Interviewer: The target is an IclR-type helix-turn-helix domain protein from Mycobacteriaceae: MLSVKAFRGGSHPLSHFRHENGMTQAPIDSPVSAAPGSQTLARGLQALQLVAEAKGGLTIQHVADHIGVHRTIAYRLLSTLASYRLVAKAEDGRFRAAAGLAALGASFDNN

The starting design is a helical minibinder of 68 residues: DDDDDDDDDVIIYLIVYAIIEQIKTNGLTVSPEVKRTLLDIARDLADRGSGRLGDEDPNELIRLAESL

Here is the predicted structure of the unmutated complex.
Amino acid sequence: MLSVKAFRGGSHPLSHFRHENGMTQAPIDSPVSAAPGSQTLARGLQALQLVAEAKGGLTIQHVADHIGVHRTIAYRLLSTLASYRLVAKAEDGRFRAAAGLAALGASFDNN
Amino acid sequence: DDDDDDDDDVIIYLIVYAIIEQIKTNGLTVSPEVKRTLLDIARDLADRGSGRLGDEDPNELIRLAESL
Repeated sequence: MLSVKAFRGGSHPLSHFRHENGMTQAPIDSPVSAAPGSQTLARGLQALQLVAEAKGGLTIQHVADHIGVHRTIAYRLLSTLASYRLVAKAEDGRFRAAAGLAALGASFDNN
Repeated sequence: DDDDDDDDDVIIYLIVYAIIEQIKTNGLTVSPEVKRTLLDIARDLADRGSGRLGDEDPNELIRLAESL
């Protein structure tokens, strides 16, 4: 019996849900306004997973592209994770998972 | 702007909880640095998030981090 809690399936955004999923278009960058906890949690976990999976870390742009958010949102997510020492910004501008968390990247991907 | 920081603390709690659960479920070994970082975060949340974490129990997060 597989629990939905164990796997959230977010690696493939169904194109059908891009615009209709309760977010009636915000052509401007409106900050989160509905269910901010669950959306921010999902984006934060995605960002951490991507950074942990990548050998050598990821740039802000790569994270933004993969999650499908603006660069500013990705920067904010990564900066928040860094302030809690879950990731670290390297001198080359890439973000890497905290030491030892890189092994988790493969586990997150595999579920 | 309203002060909705509660969600940030809860979100960090849940992220750290998920990290620790993944470590334990996959039998990964973490360095003392990673363990200390997770434990520091859990303690920080307990210090400033008691009552701000809703029903989440920061002591449980601390226990999980210590078990690494």

How does it sit?

Designer: It has no reliable placement on the target. Every structure and every verdict on binding here comes from computation, with nothing measured. Each candidate is compared with the parent, the best design so far. Mutations are always in the binder, and the residues they contact are the target's.

Interviewer: The first candidate changes isoleucine 19 to alanine and glutamine 22 to leucine, both in helix 1, with no defined contacts. How would that change the interaction?

Designer: It would weaken it, the prediction says. Neither version settles into place, so contacts can't explain why. The starting design remains the parent.

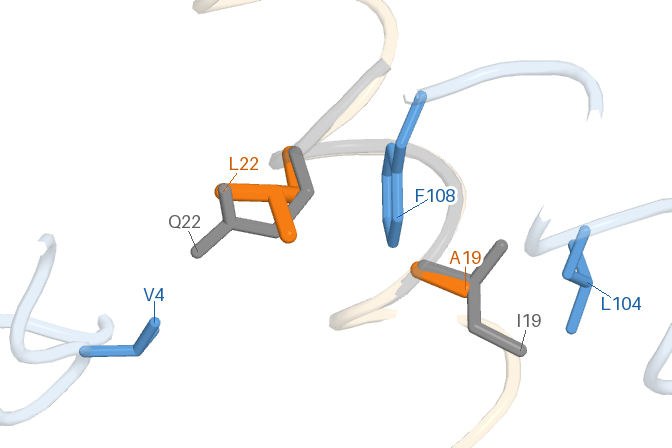
Isoleucine 19 to alanine and glutamine 22 to leucine, overlaid near target Leu104 and Phe108, with old side chains gray, new ones orange and target residues blue. The close-ups each come from a single predicted structure, whose polar contacts are dashed; the text follows the consensus of the predictions, so the two can differ.

Interviewer: Is complex formation favoured or disfavoured by isoleucine 11 to phenylalanine, in the same unplaced helix?

Designer: Favoured in the model, and this becomes the parent. The binder now docks, with Phe11 against target Thr40, Gly44, Leu77, Thr80 and Leu81. Glycine has no side chain, so it probably leaves a hollow that the broad ring fills better than isoleucine.

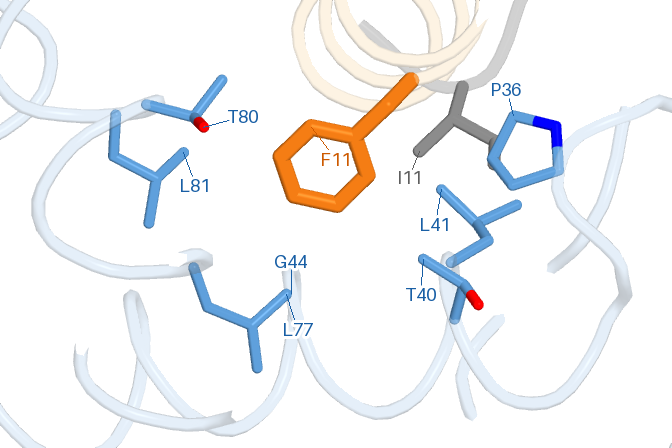
Isoleucine 11 to phenylalanine among target Thr40, Gly44, Leu77, Thr80 and Leu81.

Interviewer: Ile12 lies against target Thr80, Leu81 and Tyr84, Tyr17 has no steady partner, and Thr37 in helix 2 grazes Arg85. With isoleucine 12 to tryptophan, tyrosine 17 to isoleucine and threonine 37 to aspartate, would binding get stronger?

Designer: No, it is predicted to weaken greatly, and the docking becomes uncertain. Tryptophan may be too bulky there, though any of the three could be responsible.

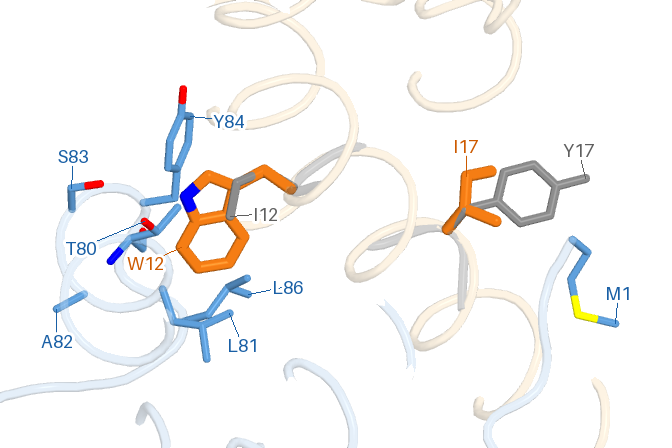
Isoleucine 12 to tryptophan and tyrosine 17 to isoleucine, on the parent's pose near target Thr80, Leu81 and Tyr84.

Interviewer: Phe11 occupies its hollow, Ala18 touches target Leu45, and Arg48 hydrogen-bonds to Tyr84. Could phenylalanine 11 to histidine, alanine 18 to glycine and arginine 48 to glutamate weaken the interaction?

Designer: Yes, the predicted drop is large, and no clear pose survives. Histidine is more polar, glycine loosens helices and glutamate reverses a charge, so each is a suspect.

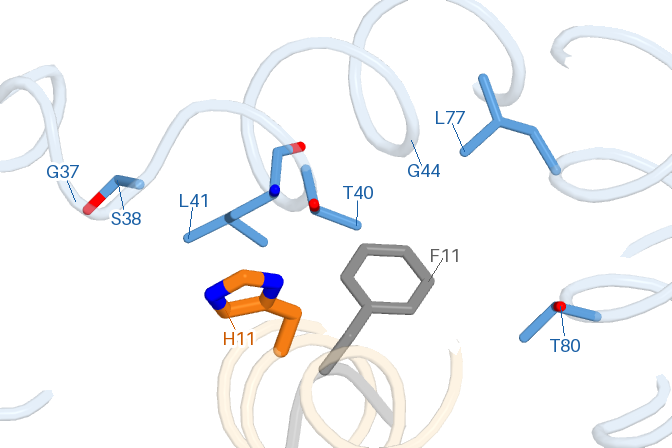
Phenylalanine 11 to histidine near target Thr40, Gly44 and Leu77.

Interviewer: Leu14 rests on target Leu41, Tyr17 is free, and the binder's Ile41 meets Tyr84 and Leu86. What would leucine 14 to glutamate, tyrosine 17 to arginine and isoleucine 41 to serine do?

Designer: They would sharply weaken modelled binding, leaving the binder unplaced. Putting charged or small polar groups against leucines plausibly sacrifices hydrophobic packing.

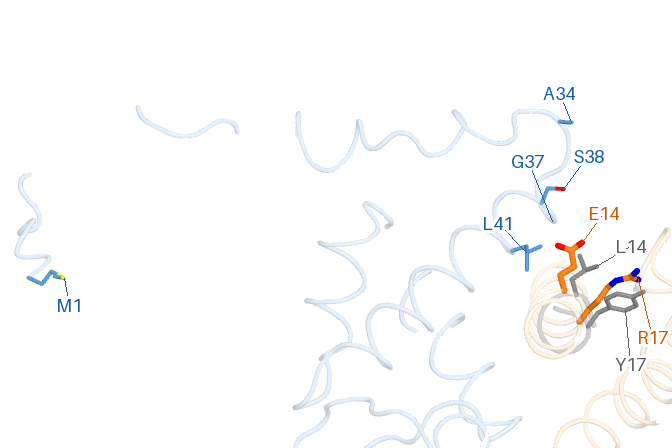
Leucine 14 to glutamate and tyrosine 17 to arginine near target Gly37, Ser38 and Leu41.

Interviewer: Ile15 nestles against target Leu41, Gly44 and Leu45. Does isoleucine 15 to tyrosine favour or disfavour the complex?

Designer: It strongly disfavours it in the prediction. This mutation alone erases the defined pose, probably because a rigid ring with a hydroxyl doesn't fit that nonpolar space.

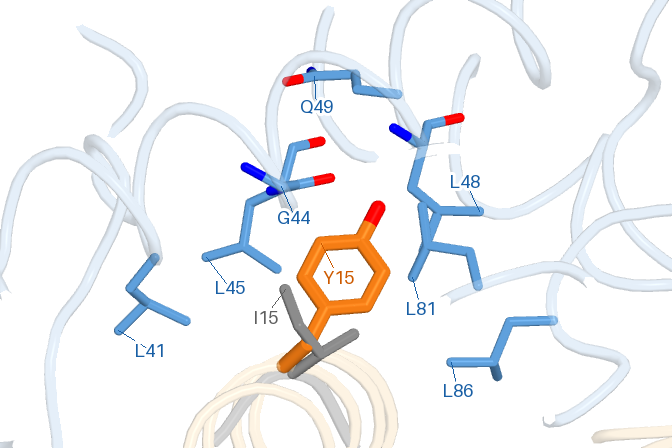
Isoleucine 15 to tyrosine, on the parent's pose beside target Leu41, Gly44 and Leu45.

Interviewer: Asp8 forms a salt bridge with target Arg76 and touches Thr80, Asp9 hydrogen-bonds to Tyr84, and Phe11 sits in its hollow. Would aspartate 8 to glycine, aspartate 9 to serine and phenylalanine 11 to valine strengthen binding?

Designer: No, expect it to be far weaker, with no dependable docking. Valine removes the ring that first brought a pose, but losing the salt bridge may matter too.

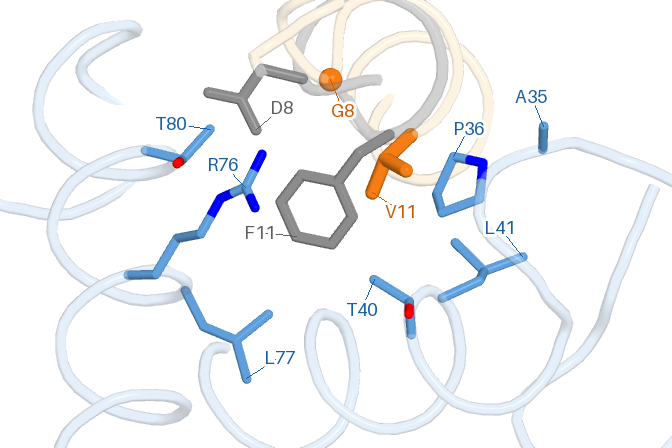
Phenylalanine 11 to valine and aspartate 8 to glycine, on the parent's pose near target Arg76, Leu77 and Thr80.

Interviewer: Ile15 lies by target Leu41, Gly44 and Leu45, and Val34 in helix 2 covers Gly100. Could isoleucine 15 to valine with valine 34 to aspartate weaken things?

Designer: Yes, severely, by the model, which no longer places the binder. Valine may underfill its site, or aspartate may be costly to bury.

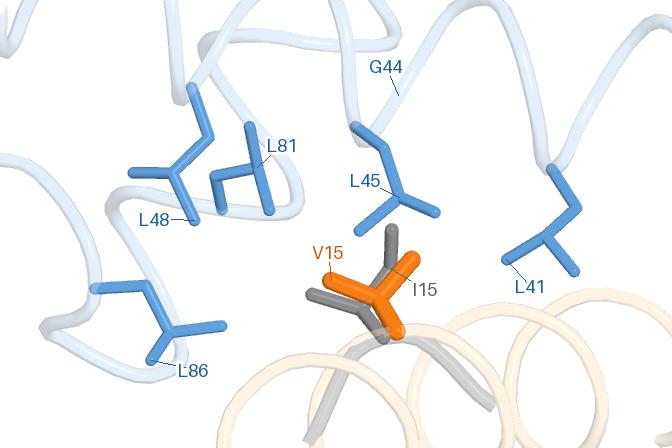
Isoleucine 15 to valine, on the parent's pose near target Leu41, Leu45 and Leu86.

Interviewer: Asp44, in helix 2, makes no lasting contact. How would aspartate 44 to glutamate change the interaction?

Designer: It is predicted to strengthen it, giving a new parent. Glu44 forms a salt bridge with target Arg85. The charge is unchanged, so the extra methylene probably supplies the reach.

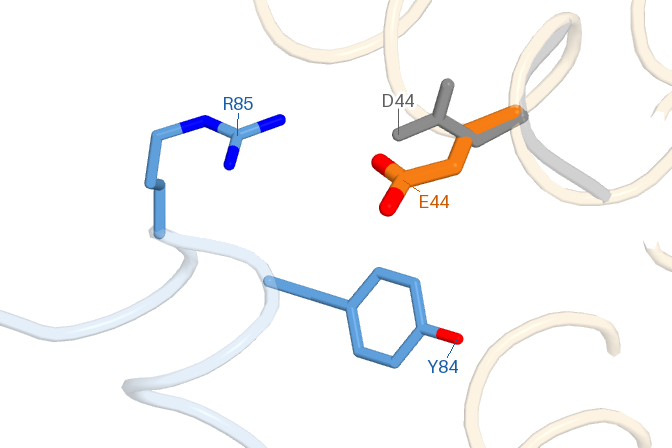
Aspartate 44 to glutamate, overlaid beside target Tyr84 and Arg85.

Interviewer: Phe11 now also touches target Pro36, Val34 covers Gly100, and Ile41 meets Tyr84 and Leu86. Is the complex favoured by phenylalanine 11 to methionine, valine 34 to alanine and isoleucine 41 to threonine?

Designer: Predicted formation is about the same, so the parent stays. The binder shifts, and Met11 keeps only target Thr40, Leu77 and Thr80, while binder Val10 and Ile19 lose Pro36 and Leu48. But Ala34 adds Leu104, Thr41 hydrogen-bonds to the Tyr84 backbone, and binder Glu33 and Thr37 reach Ala99 and Leu101. Gains on helix 2 may offset losses on helix 1.

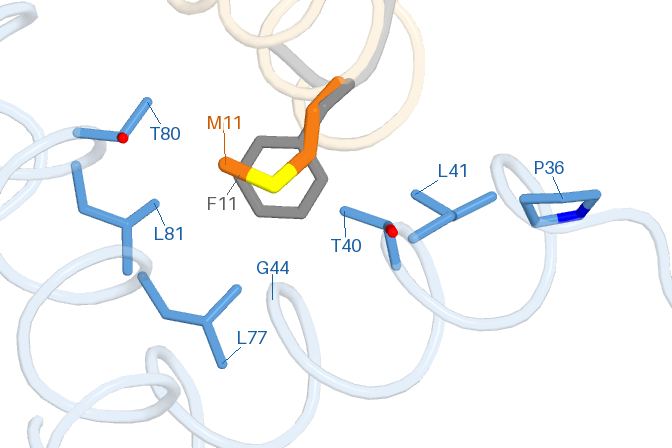
Phenylalanine 11 to methionine among target Thr40, Leu77 and Thr80.

Interviewer: Asp8 pairs with target Arg76, and Glu44 with Arg85. If the binder carried aspartate 8 to lysine and glutamate 44 to methionine, would it bind more strongly?

Designer: No, computed binding falls steeply and the pose is lost. Neither replacement can pair with arginine, and lysine probably repels it.

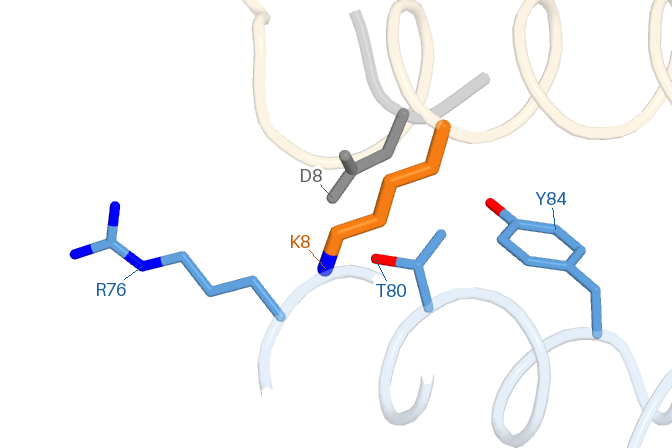
Aspartate 8 to lysine near target Arg76 and Thr80.

Interviewer: Asp4 also lies against target Arg76 in a salt bridge, Thr25 has no steady partner, and Ile41 meets Tyr84 and Leu86. Could aspartate 4 to tryptophan, threonine 25 to methionine and isoleucine 41 to tryptophan weaken the interaction?

Designer: Yes, it is expected to be much weaker, without a settled placement. Trp41 may crowd the interface, while Trp4 gives up a charge pair.

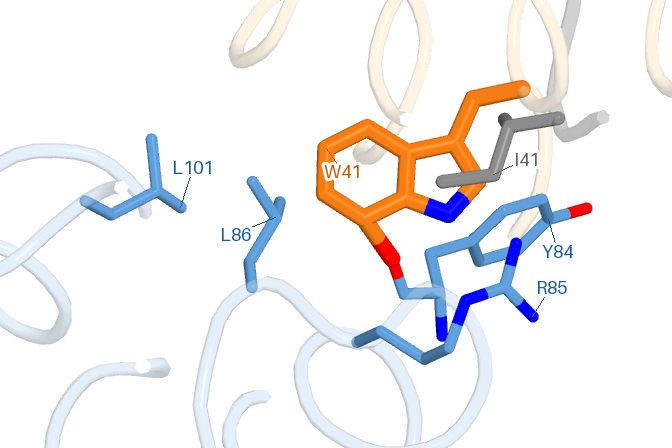
Isoleucine 41 to tryptophan near target Tyr84, Arg85 and Leu86.

Interviewer: Asp3 has no steady contact, and Val34 covers target Gly100. Gln22 leans on Ser107 and Phe108, hydrogen-bonding to the Ser107 backbone and Asn111. What would aspartate 3 to proline, glutamine 22 to arginine and valine 34 to alanine do?

Designer: They would strengthen predicted binding, and all three carry forward. The binder shifts, leaving Pro3 free, Ala34 on target Gly100 and Arg22 on Phe108 without those hydrogen bonds. Binder Asp4 stops resting on Arg76. These contacts don't explain the gain.

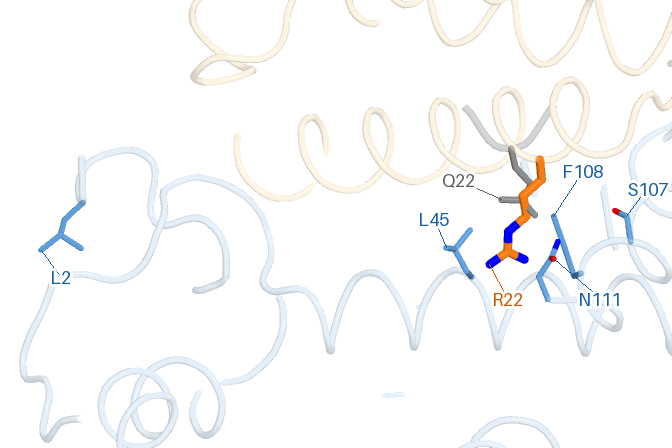
Glutamine 22 to arginine near target Ser107, Phe108 and Asn111.

Interviewer: Ile12 touches target Thr80, Leu81 and Tyr84, while Asn26 only brushes Ser107 and Asn111. Do isoleucine 12 to valine and asparagine 26 to arginine favour or disfavour the complex?

Designer: They favour it in the model, making this the parent. Val12 keeps target Thr80 and Tyr84, and Arg26 hydrogen-bonds to the Ser107 backbone. As the pose adjusts, binder Ile15 gains Leu81 and Leu86, and Asp9 settles against Tyr84. Valine may allow closer seating, or arginine's reach may be what helps.

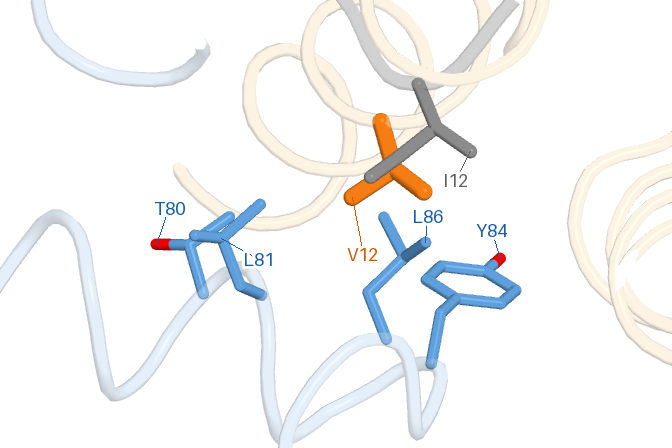
Isoleucine 12 to valine near target Thr80, Leu81 and Tyr84.

Interviewer: Asp9 lies on target Tyr84 and hydrogen-bonds to it, while Asp7 and, in helix 3, Pro58 lack steady contacts. Would aspartate 7 to glutamate, aspartate 9 to alanine and proline 58 to valine make binding stronger?

Designer: Yes, stronger as computed, and the parent takes all three. Ala9 just skims target Tyr84, and Glu7 and Val58 stay free. With another shift, binder Leu14 reaches Phe7 and Arg48 hydrogen-bonds to Ser83, while Val12 loses Thr80 and Ile15 loses Leu81. The substitutions may steady the helices, but the contacts give no clear cause.

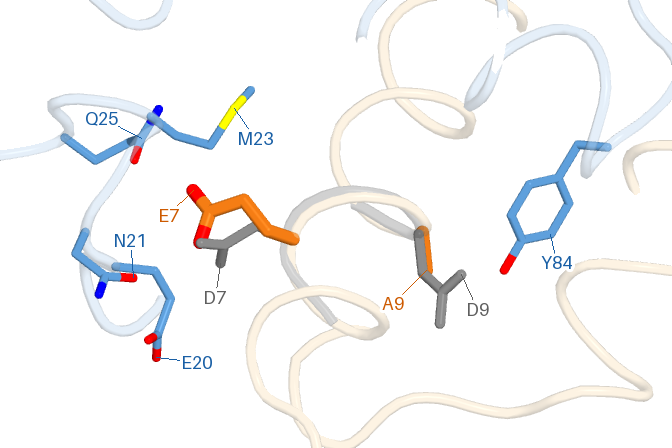
Aspartate 9 to alanine and aspartate 7 to glutamate, overlaid near target Met23, Gln25 and Tyr84.

Interviewer: Pro3 is free, Phe11 fills its hollow, and Glu44 lies on target Tyr84 while pairing with Arg85. Could proline 3 to aspartate, phenylalanine 11 to tyrosine and glutamate 44 to aspartate weaken the interaction?

Designer: Yes, by a wide predicted margin, although the binder still docks. Tyr11 gains target Leu41 but loses Gly44 and Leu81, and Asp44 loses the salt bridge. Binder Ile15 leaves Leu86, and Ile41 picks up Arg85. The hydroxyl may suit the hollow poorly, and aspartate again seems too short.

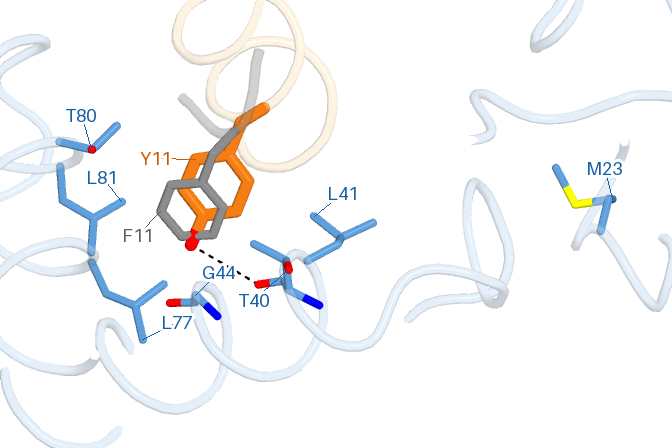
Phenylalanine 11 to tyrosine among target Thr40, Leu41, Leu77 and Thr80.

Interviewer: Glu7 has no steady partner, Tyr17 now rests on target Phe7, and the binder's Leu45 on Tyr84. How would glutamate 7 to leucine, tyrosine 17 to leucine and leucine 45 to arginine change things?

Designer: They would weaken modelled binding drastically, with no trustworthy pose left. Losing the ring at 17 or adding charge at 45 could each disturb that packing.

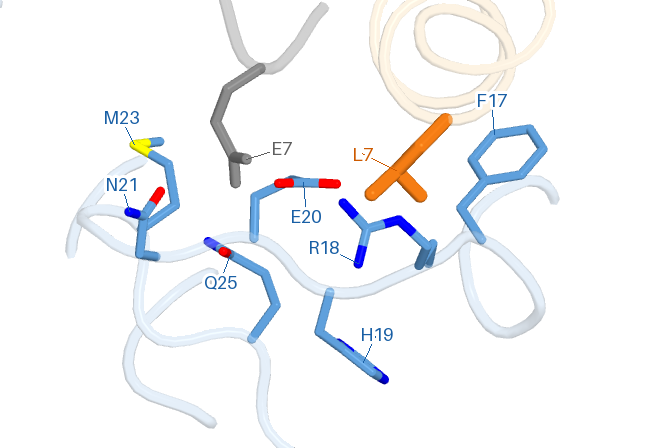
Glutamate 7 to leucine, on the parent's pose near target Glu20, Asn21 and Met23.

Interviewer: Which design is best overall?

Designer: The parent that gained Glu7, Ala9 and Val58, which also carries Pro3, Phe11, Val12, Arg22, Arg26, Ala34 and Glu44. It docks with confidence and is predicted to bind far better than the start.

Its sequence is: DDPDDDEDAVFVYLIVYAIIERIKTRGLTVSPEAKRTLLDIARELADRGSGRLGDEDVNELIRLAESL

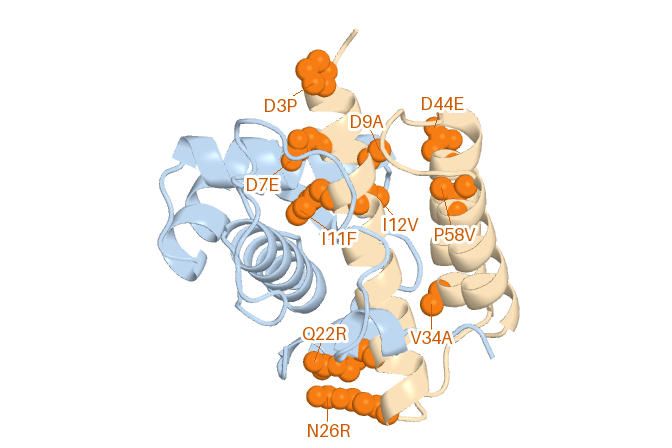
The final complex, with the target pale blue, the binder pale orange and side chains that differ from the start as orange spheres.

Interviewer: What does this target want from a binder?

Designer: The predictions favour a nonpolar face on helix 1, with phenylalanine at 11 between target Gly44, Leu77 and Leu81, and isoleucine at 15 against Leu41, Leu45 and Leu86. Binder Leu14 and Tyr17 cover target Phe7, and Val12 meets Tyr84. Helix 2 adds small Ala34 over Gly100, Ile41 on Leu86 and Leu45 on Tyr84.

Around that, they favour acids facing the target's arginines: aspartate at 8 for Arg76 and the longer glutamate at 44 for Arg85. Binder arginines at 22 and 48 hydrogen-bond to backbone near target Ser107 and Ser83.

They argue most directly against tyrosine at 15. With less certainty, because the mutations come in groups, they suggest avoiding small or polar replacements for Phe11, tryptophan at 12 or 41, charges on the nonpolar face and loss of the acids at 8 and 44.